User: The target is a Nudix hydrolase domain-containing protein from Nocardia: MSTSMYDEVLPRGERDGFGLRVGAIIDRGGEVLLLEVNSTGPIRLTHKLPGATVGPGESVAAALVRGVREETGLTVTGIRHHVGDFDYLSPAGKPVRRLHFAVEVKATGPILLSAHAGYLWVSLDRELRVTPSIRGILTAYKDLAATE

The starting minibinder, of 69 residues, is: MSYDYSYLSDEELKYYLEEDIKHNEKVEKELESMKGKPGFNKYIYEFVKRMKKSNEEMLKEVEERLKKR

This is the structural model for those sequences.
């Protein structure tokens, strides 16, 4: 049972100098929602999962609800399960732990973007233009979905 | 949870790793300048060094594969 990592990350990650972020996997009939971001260089890793930085005193659930609402306009109604997490360095050089959850939403549209140029619903069987870290999360989600 | 690089070509992976290593080096140098000063966090410093080493080892493997083509 990995609840200890989840429980240990909330506020302790902030106290240890790590930022804490959450990411949401929203599945509509076998397609997952990705948001368009910019990248540079010869490979364009142009998409990510919706999410948010967890604020001081904010729970993971609250951050998921807020982040998904802010970035997509969708209303999270539940957390299905934890999928996985990874650590990375932000562009500013801050270590960040990002936790990922499959979530339920009230409705899968309309998508109302505030900060992103686009979105798409994509089958996990396609090659996805995401970072290796996000790709690992999506692979883990696909494996979990296959056992349900 | 580990990173999944399986979908990238060796050329794409080389680019990604080189960019990450540049970033690792910048952050490492900033942290090294903090040694012995208030605010230095050795756990973050060691985290950055492990990330850089992992990236460098992978880049070496990728470069060897590219040389053989």
């Amino acid at each position: 049972m990995s609840t200890s990592m989840y429980d240990e990350v909330l506020p302790r990650g902030e106290r240890d100098g790590f930022g804490l972020r959450v990411g949401a996997i929203i599945d509509r009939g076998g397609e997952v929602l990705l948001l368009e971001v910019n990248s540079t260089g010869p490979i364009r890793l142009t998409h990510k999962l919706p999410g948010a930085t967890v604020g001081p005193g904010e729970s993971v659930a609250a951050a998921l609800v807020r982040g998904v609402r802010e970035e997509t306009g969708l209303t999270v109604t539940g957390i299905r399960h934890h999928v996985g997490d990874f650590d990375y360095l932000s562009p500013a050089g801050k270590p960040v732990r990002r936790l990922h959850f499959a979530v339920e939403v009230k409705a899968t549209g309309p998508i109302l973007l505030s900060a992103h140029a686009g979105y798409l619903w994509v089958s996990l069987d396609r090659e996805l233009r995401v970072t290796p870290s996000i790709r690992g999360i999506l692979t883990a989600y696909k494996d979990l979905a296959a056992t349900e | 949870m580990s990173y999944d690089y399986s979908y990238l070509s060796d050329e794409e992976l080389k680019y990604y790793l080189e960019e990450d290593i540049k970033h690792n080096e910048k952050v490492e140098k900033e942290l090294e300048s903090m040694k012995g000063k208030p605010g230095f966090n050795k756990y973050i410093y060691e985290f950055v060094k492990r990330m850089k080493k992992s990236n460098e080892e992978m880049l070496k493997e990728v470069e060897e594969r590219l040389k053989k083509r």

How does it sit?

Expert: All structures and binding effects here are computed, not measured. The binder's N-terminal loop lies against target P132 and R135. Its first helix runs past target I43 and P91, and its second covers target F18, L89 and P95. This design is the current lead until another surpasses it.

User: The first step is Y7->W with G39->E. Binder Y7 hydrogen-bonds to the backbone of target V130 and T131; G39 has no lasting contact. True or false: predicted affinity rises.

Expert: False; it falls, and the binder's placement becomes uncertain. Either replacement could be responsible.

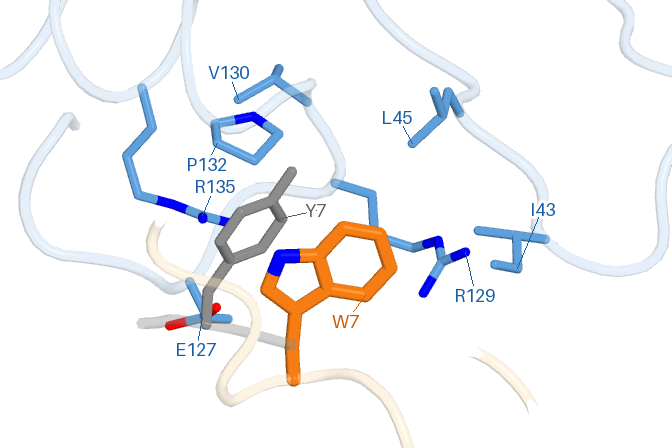
Y7->W near target V130, P132 and R135, with the old side chain gray, the new one orange and target residues blue. Throughout, dashed lines are the polar contacts of just the one model drawn; only those that persist from model to model count as bonds in the text.

User: Binder D4 touches target P132, R135 and T139, Y16 touches P132, and I44 touches G17 and P95. What do D4->M, Y16->H and I44->L do?

Expert: They sharply reduce predicted affinity. No reliable arrangement emerges to explain why.

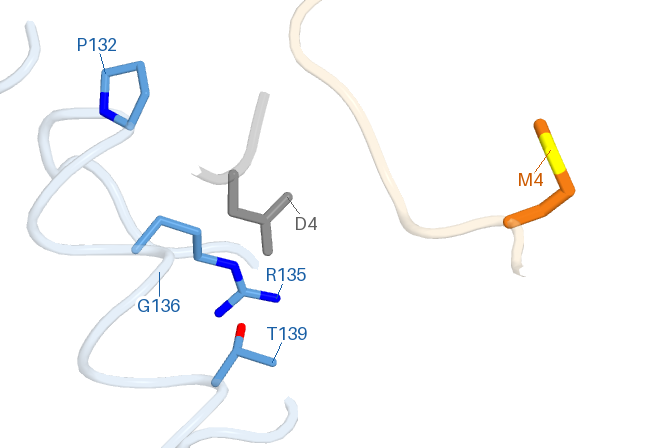
D4->M overlaid on the earlier pose, near target P132, R135 and T139.

User: Next come Y7->F and Y15->M. Binder Y15 lies along target G41 to I43 and, like Y7, hydrogen-bonds to target backbone. True or false: modelled binding weakens.

Expert: True, greatly, with no dependable pose. Both tyrosine hydroxyls disappear, which may cost those bonds.

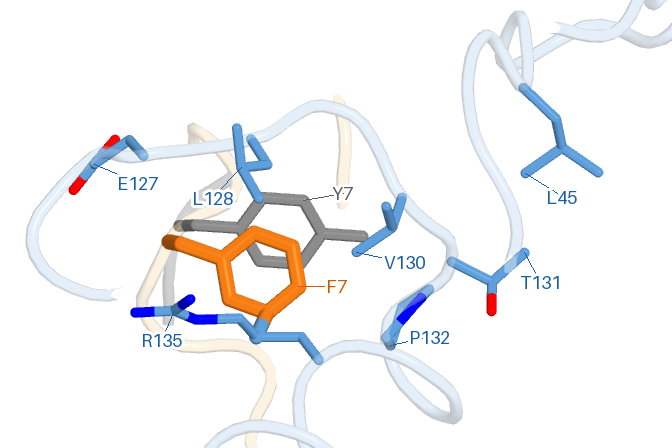
Y7->F near target V130, T131 and P132.

User: Binder Y5 rests on target P132, L8 grazes it, and E12 meets I43. Would Y5->S, L8->R and E12->M boost affinity?

Expert: No; predicted affinity plunges and the docking is unresolved. Less hydrophobic cover for P132 is one possible cause.

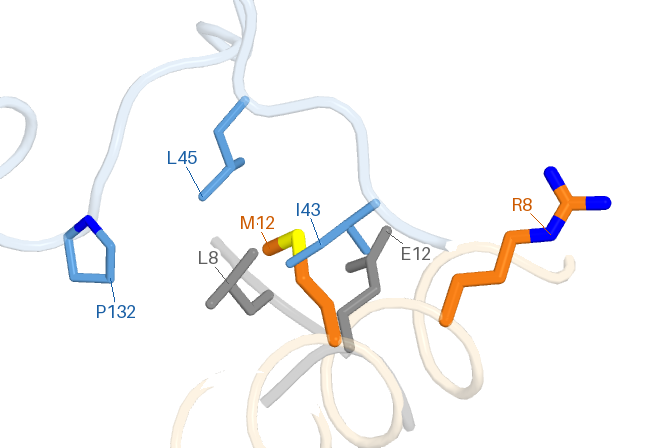
E12->M and L8->R overlaid on the earlier pose, near target I43 and P132.

User: Binder N41 hydrogen-bonds to target D16's backbone, and V48 contacts L89. What about N41->D with V48->S?

Expert: Expected affinity drops steeply, leaving no trustworthy pose. Plausibly, the aspartate repels D16 or serine suits the greasy L89 poorly.

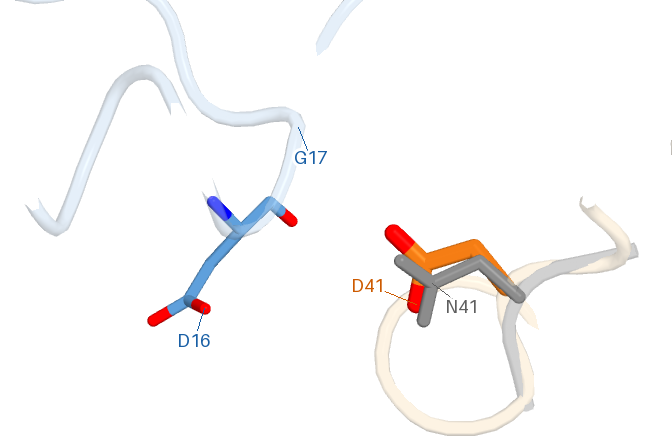
N41->D overlaid on the earlier pose, near target D16 and G17.

User: Binder H23 hydrogen-bonds to the backbone of target S90 and P91; it and M51 contact L89, which N24 skims. True or false: H23->N, N24->L and M51->Q weaken predicted binding.

Expert: True, it binds less well in the model. The placement is unclear, though polar groups beside L89 may be unwelcome.

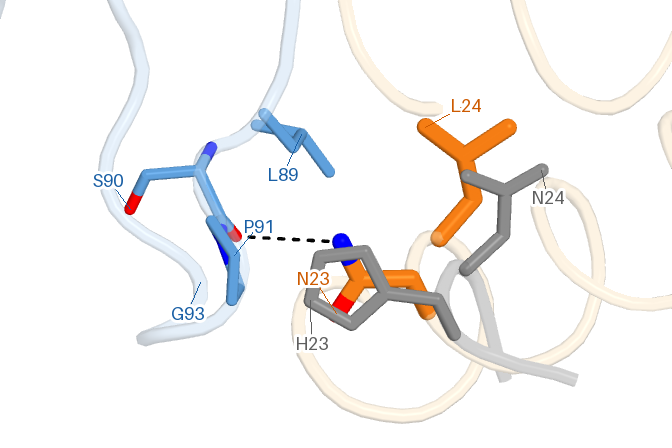
H23->N and N24->L near target L89, S90 and P91.

User: Now H23->L with Y43->K, where binder Y43 has no persistent contact. True or false: computed affinity improves.

Expert: True, and both carry into the current lead. Binder L23 gives up the backbone bonds but lies against target L89, while K43 forms a salt bridge with target D16. Binder D4 also gains one with R135. Hydrophobic matching and charge pairing could both contribute.

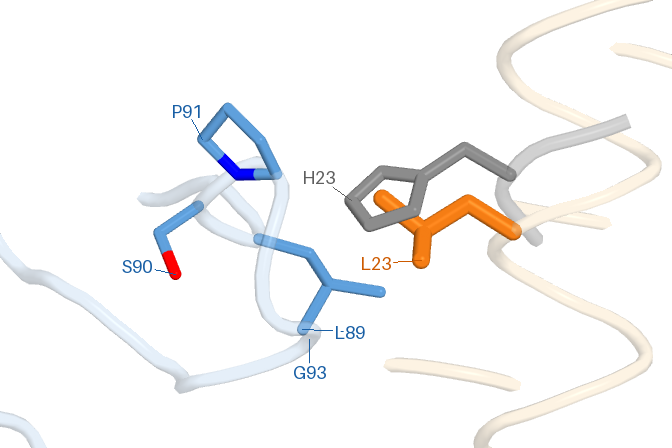
H23->L near target L89, P91 and G93.

User: Binder S2 brushes target G136; D4 pairs with R135 and shares a backbone bond with P132. What do S2->W and D4->I do?

Expert: They lower predicted affinity. The binder shifts, and neither new residue holds a contact. Binder Y3 also loses its bond to target D87, suggesting a loosened N-terminal loop.

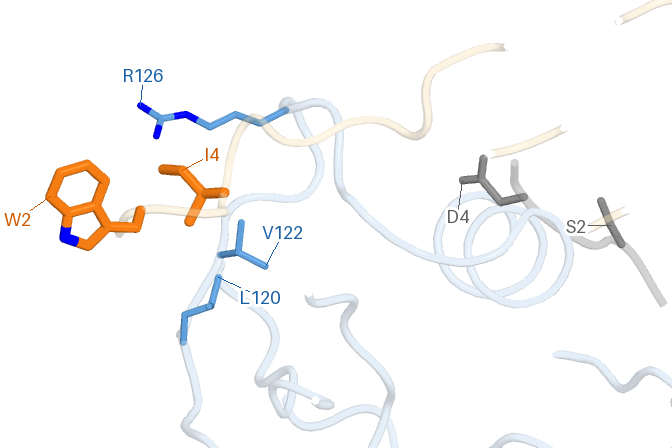
D4->I and S2->W near target L120, V122 and R126, with the old binder overlaid on the new pose.

User: Binder Y7 bonds to target V130's backbone, and E12 now pairs with R129. Do Y7->I and E12->V leave binding weaker?

Expert: Much weaker, the model predicts, with no settled position. Losing the aromatic ring or the salt bridge might explain it.

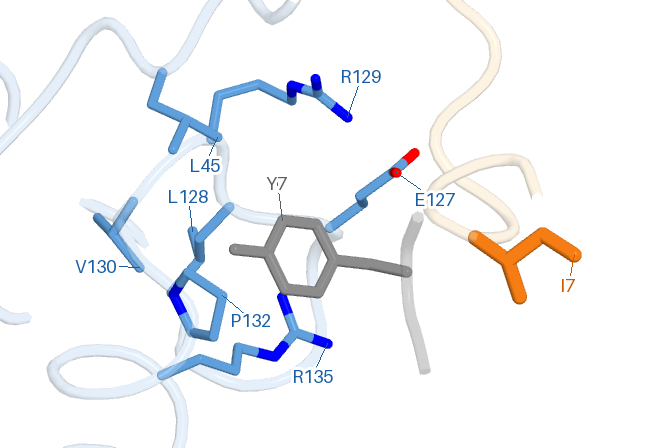
Y7->I overlaid on the earlier pose, near target V130, P132 and R135.

User: Binder D4 and K43 hold their salt bridges, and F47 sits on target F18, D87, Y88 and L89. True or false: D4->A, K43->E and F47->Y strengthen predicted binding.

Expert: False; it weakens greatly, and the pose is doubtful. Neither bridge can form, and E43 would probably repel target D16.

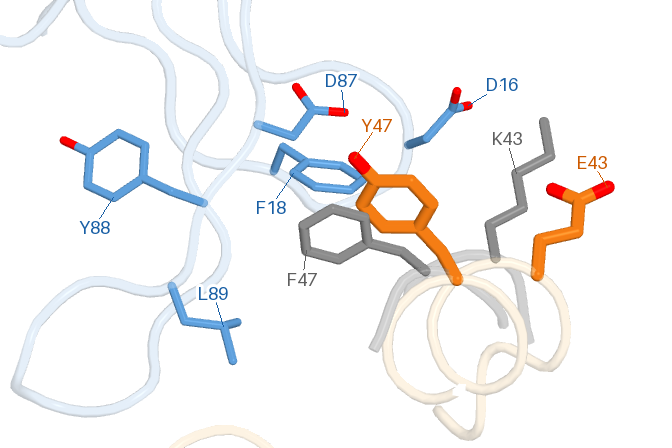
F47->Y and K43->E overlaid on the earlier pose, near target D16, F18 and L89.

User: At two of those sites, what do D4->E and F47->L do?

Expert: They reduce expected affinity. The binder moves, E4 finds no regular partner, and L47 keeps target F18 and D87 but loses Y88 and L89. Leucine may be too small to span this patch.

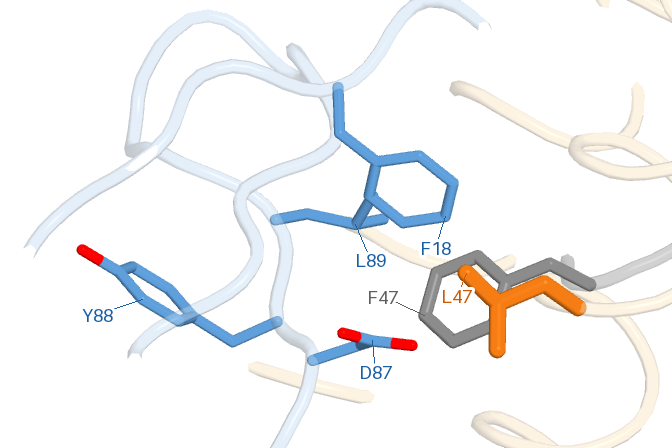
F47->L near target F18, D87, Y88 and L89.

User: This step pairs F47->Y with E12->K, at the binder residue touching target I43 and R129. True or false: the model now binds less well.

Expert: True, far less well, with no convincing placement. Lysine could repel R129, or the tyrosine hydroxyl could be awkward to bury.

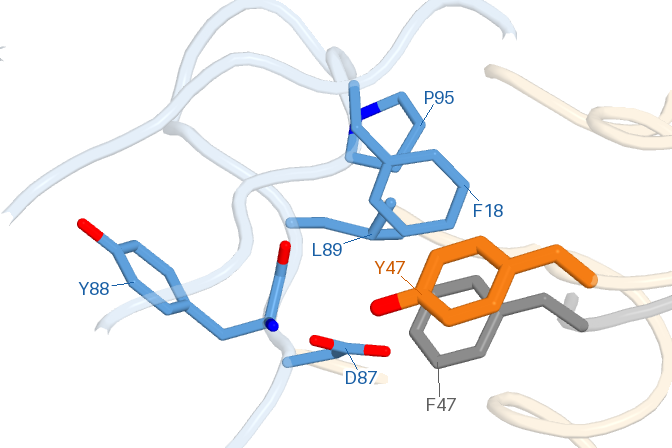
F47->Y near target F18, L89 and P95.

User: Binder Y3 bonds to target D87's backbone, Y7 to V130's, and Y16 touches I43 and P132. Would Y3->F, Y7->W and Y16->K boost affinity?

Expert: Yes, predicted affinity rises, and all three join the current lead. Binder F3 and K16 make only glancing contact. W7 lies against target T46, R129 and V130 and forms a backbone hydrogen bond with R44, while binder S6 bonds to E127. The loop seems to reseat, loosening D4's hold and losing E12's salt bridge. Y7->W lost in the first step, so its value probably depends on accompanying residues.

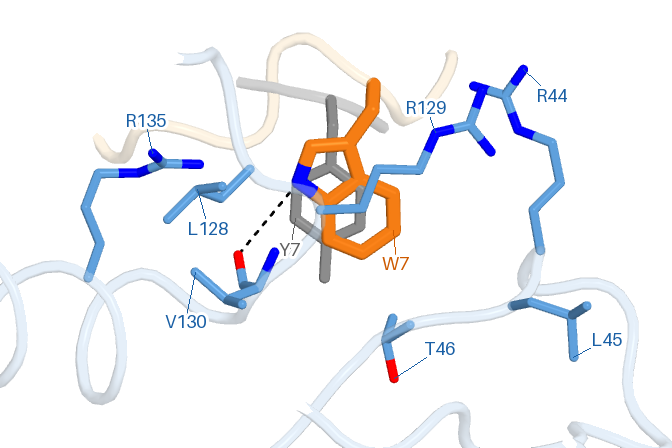
Y7->W near target R44, T46, R129 and V130, with the old binder overlaid on the new pose.

User: Binder D4 now only grazes target P132 and R135, and I44 covers F18 and P95. What do D4->V and I44->T do?

Expert: They cut computed affinity sharply. The pose changes: T44 keeps only P95, V4 makes faint contacts, and W7 leaves T46 and R129. Uncovering target F18 may contribute.

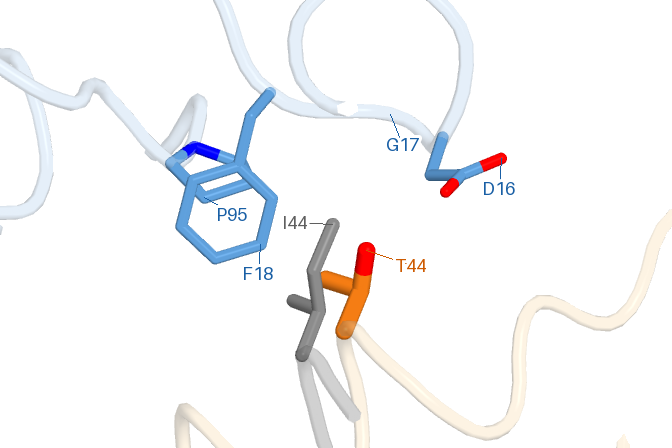
I44->T near target F18 and P95.

User: Binder K43 pairs with target D16, and F47 retains its patch. True or false: K43->L with F47->W weakens predicted binding.

Expert: False; it stays about level, so the current lead stands. W47 additionally reaches target P95, while L43 loses D16. A gain and a loss may cancel.

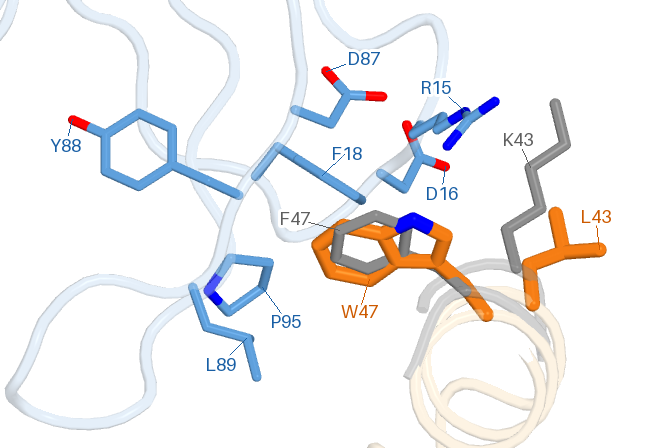
F47->W and K43->L near target D16, F18, L89 and P95.

User: Now F47->W comes with N24->Q, where binder N24 skims target L89. True or false: predicted affinity goes up.

Expert: True, and both are kept. Q24 still only skims L89, while W47 again spans target F18, D87, Y88, L89 and P95. The larger ring is the likelier cause, though it is never tested alone.

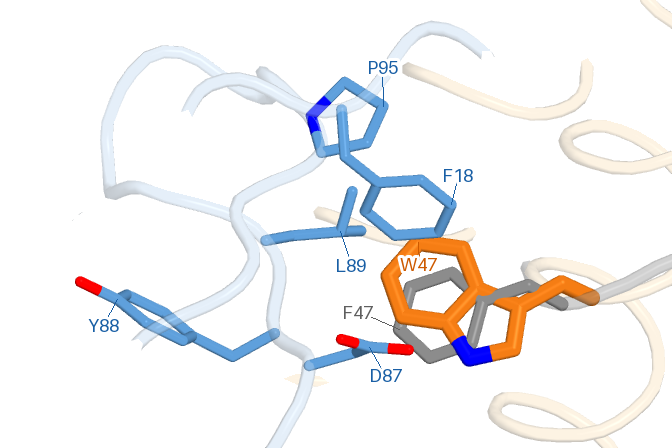
F47->W near target F18, D87, Y88, L89 and P95.

User: Which design is best overall?

Expert: This latest one, with a confident modelled interface and far better predicted binding than the start. It carries Y3->F, Y7->W, Y16->K, H23->L, N24->Q, Y43->K and F47->W: MSFDYSWLSDEELKYKLEEDIKLQEKVEKELESMKGKPGFNKKIYEWVKRMKKSNEEMLKEVEERLKKR

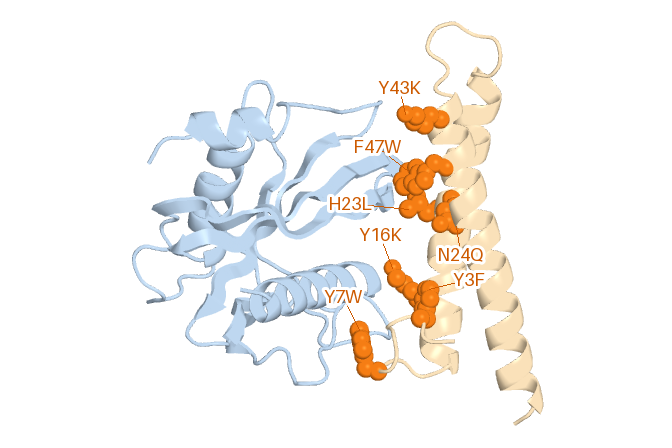
The final complex, with the target pale blue, the binder pale orange and changed side chains as orange spheres.

User: What does this target want from a binder?

Expert: The predictions favor hydrophobic cover for target F18, L89 and P95: tryptophan at binder position 47, supported by L23, V27, I44 and M51. At a second patch, they favor binder W7 against target I43, T46, R129 and V130, in the company of F3 and K16. Nearby, binder S6 hydrogen-bonds to target E127, and D4 and Y5 rest on P132. Lysine at binder 43 appears to suit target D16, although that contact fades in the final model.

They disfavor replacing binder D4, putting leucine or tyrosine at 47, making 44, 48 or 51 polar, and placing acids near target D16. Since every step combines replacements, these single-position preferences remain inferences.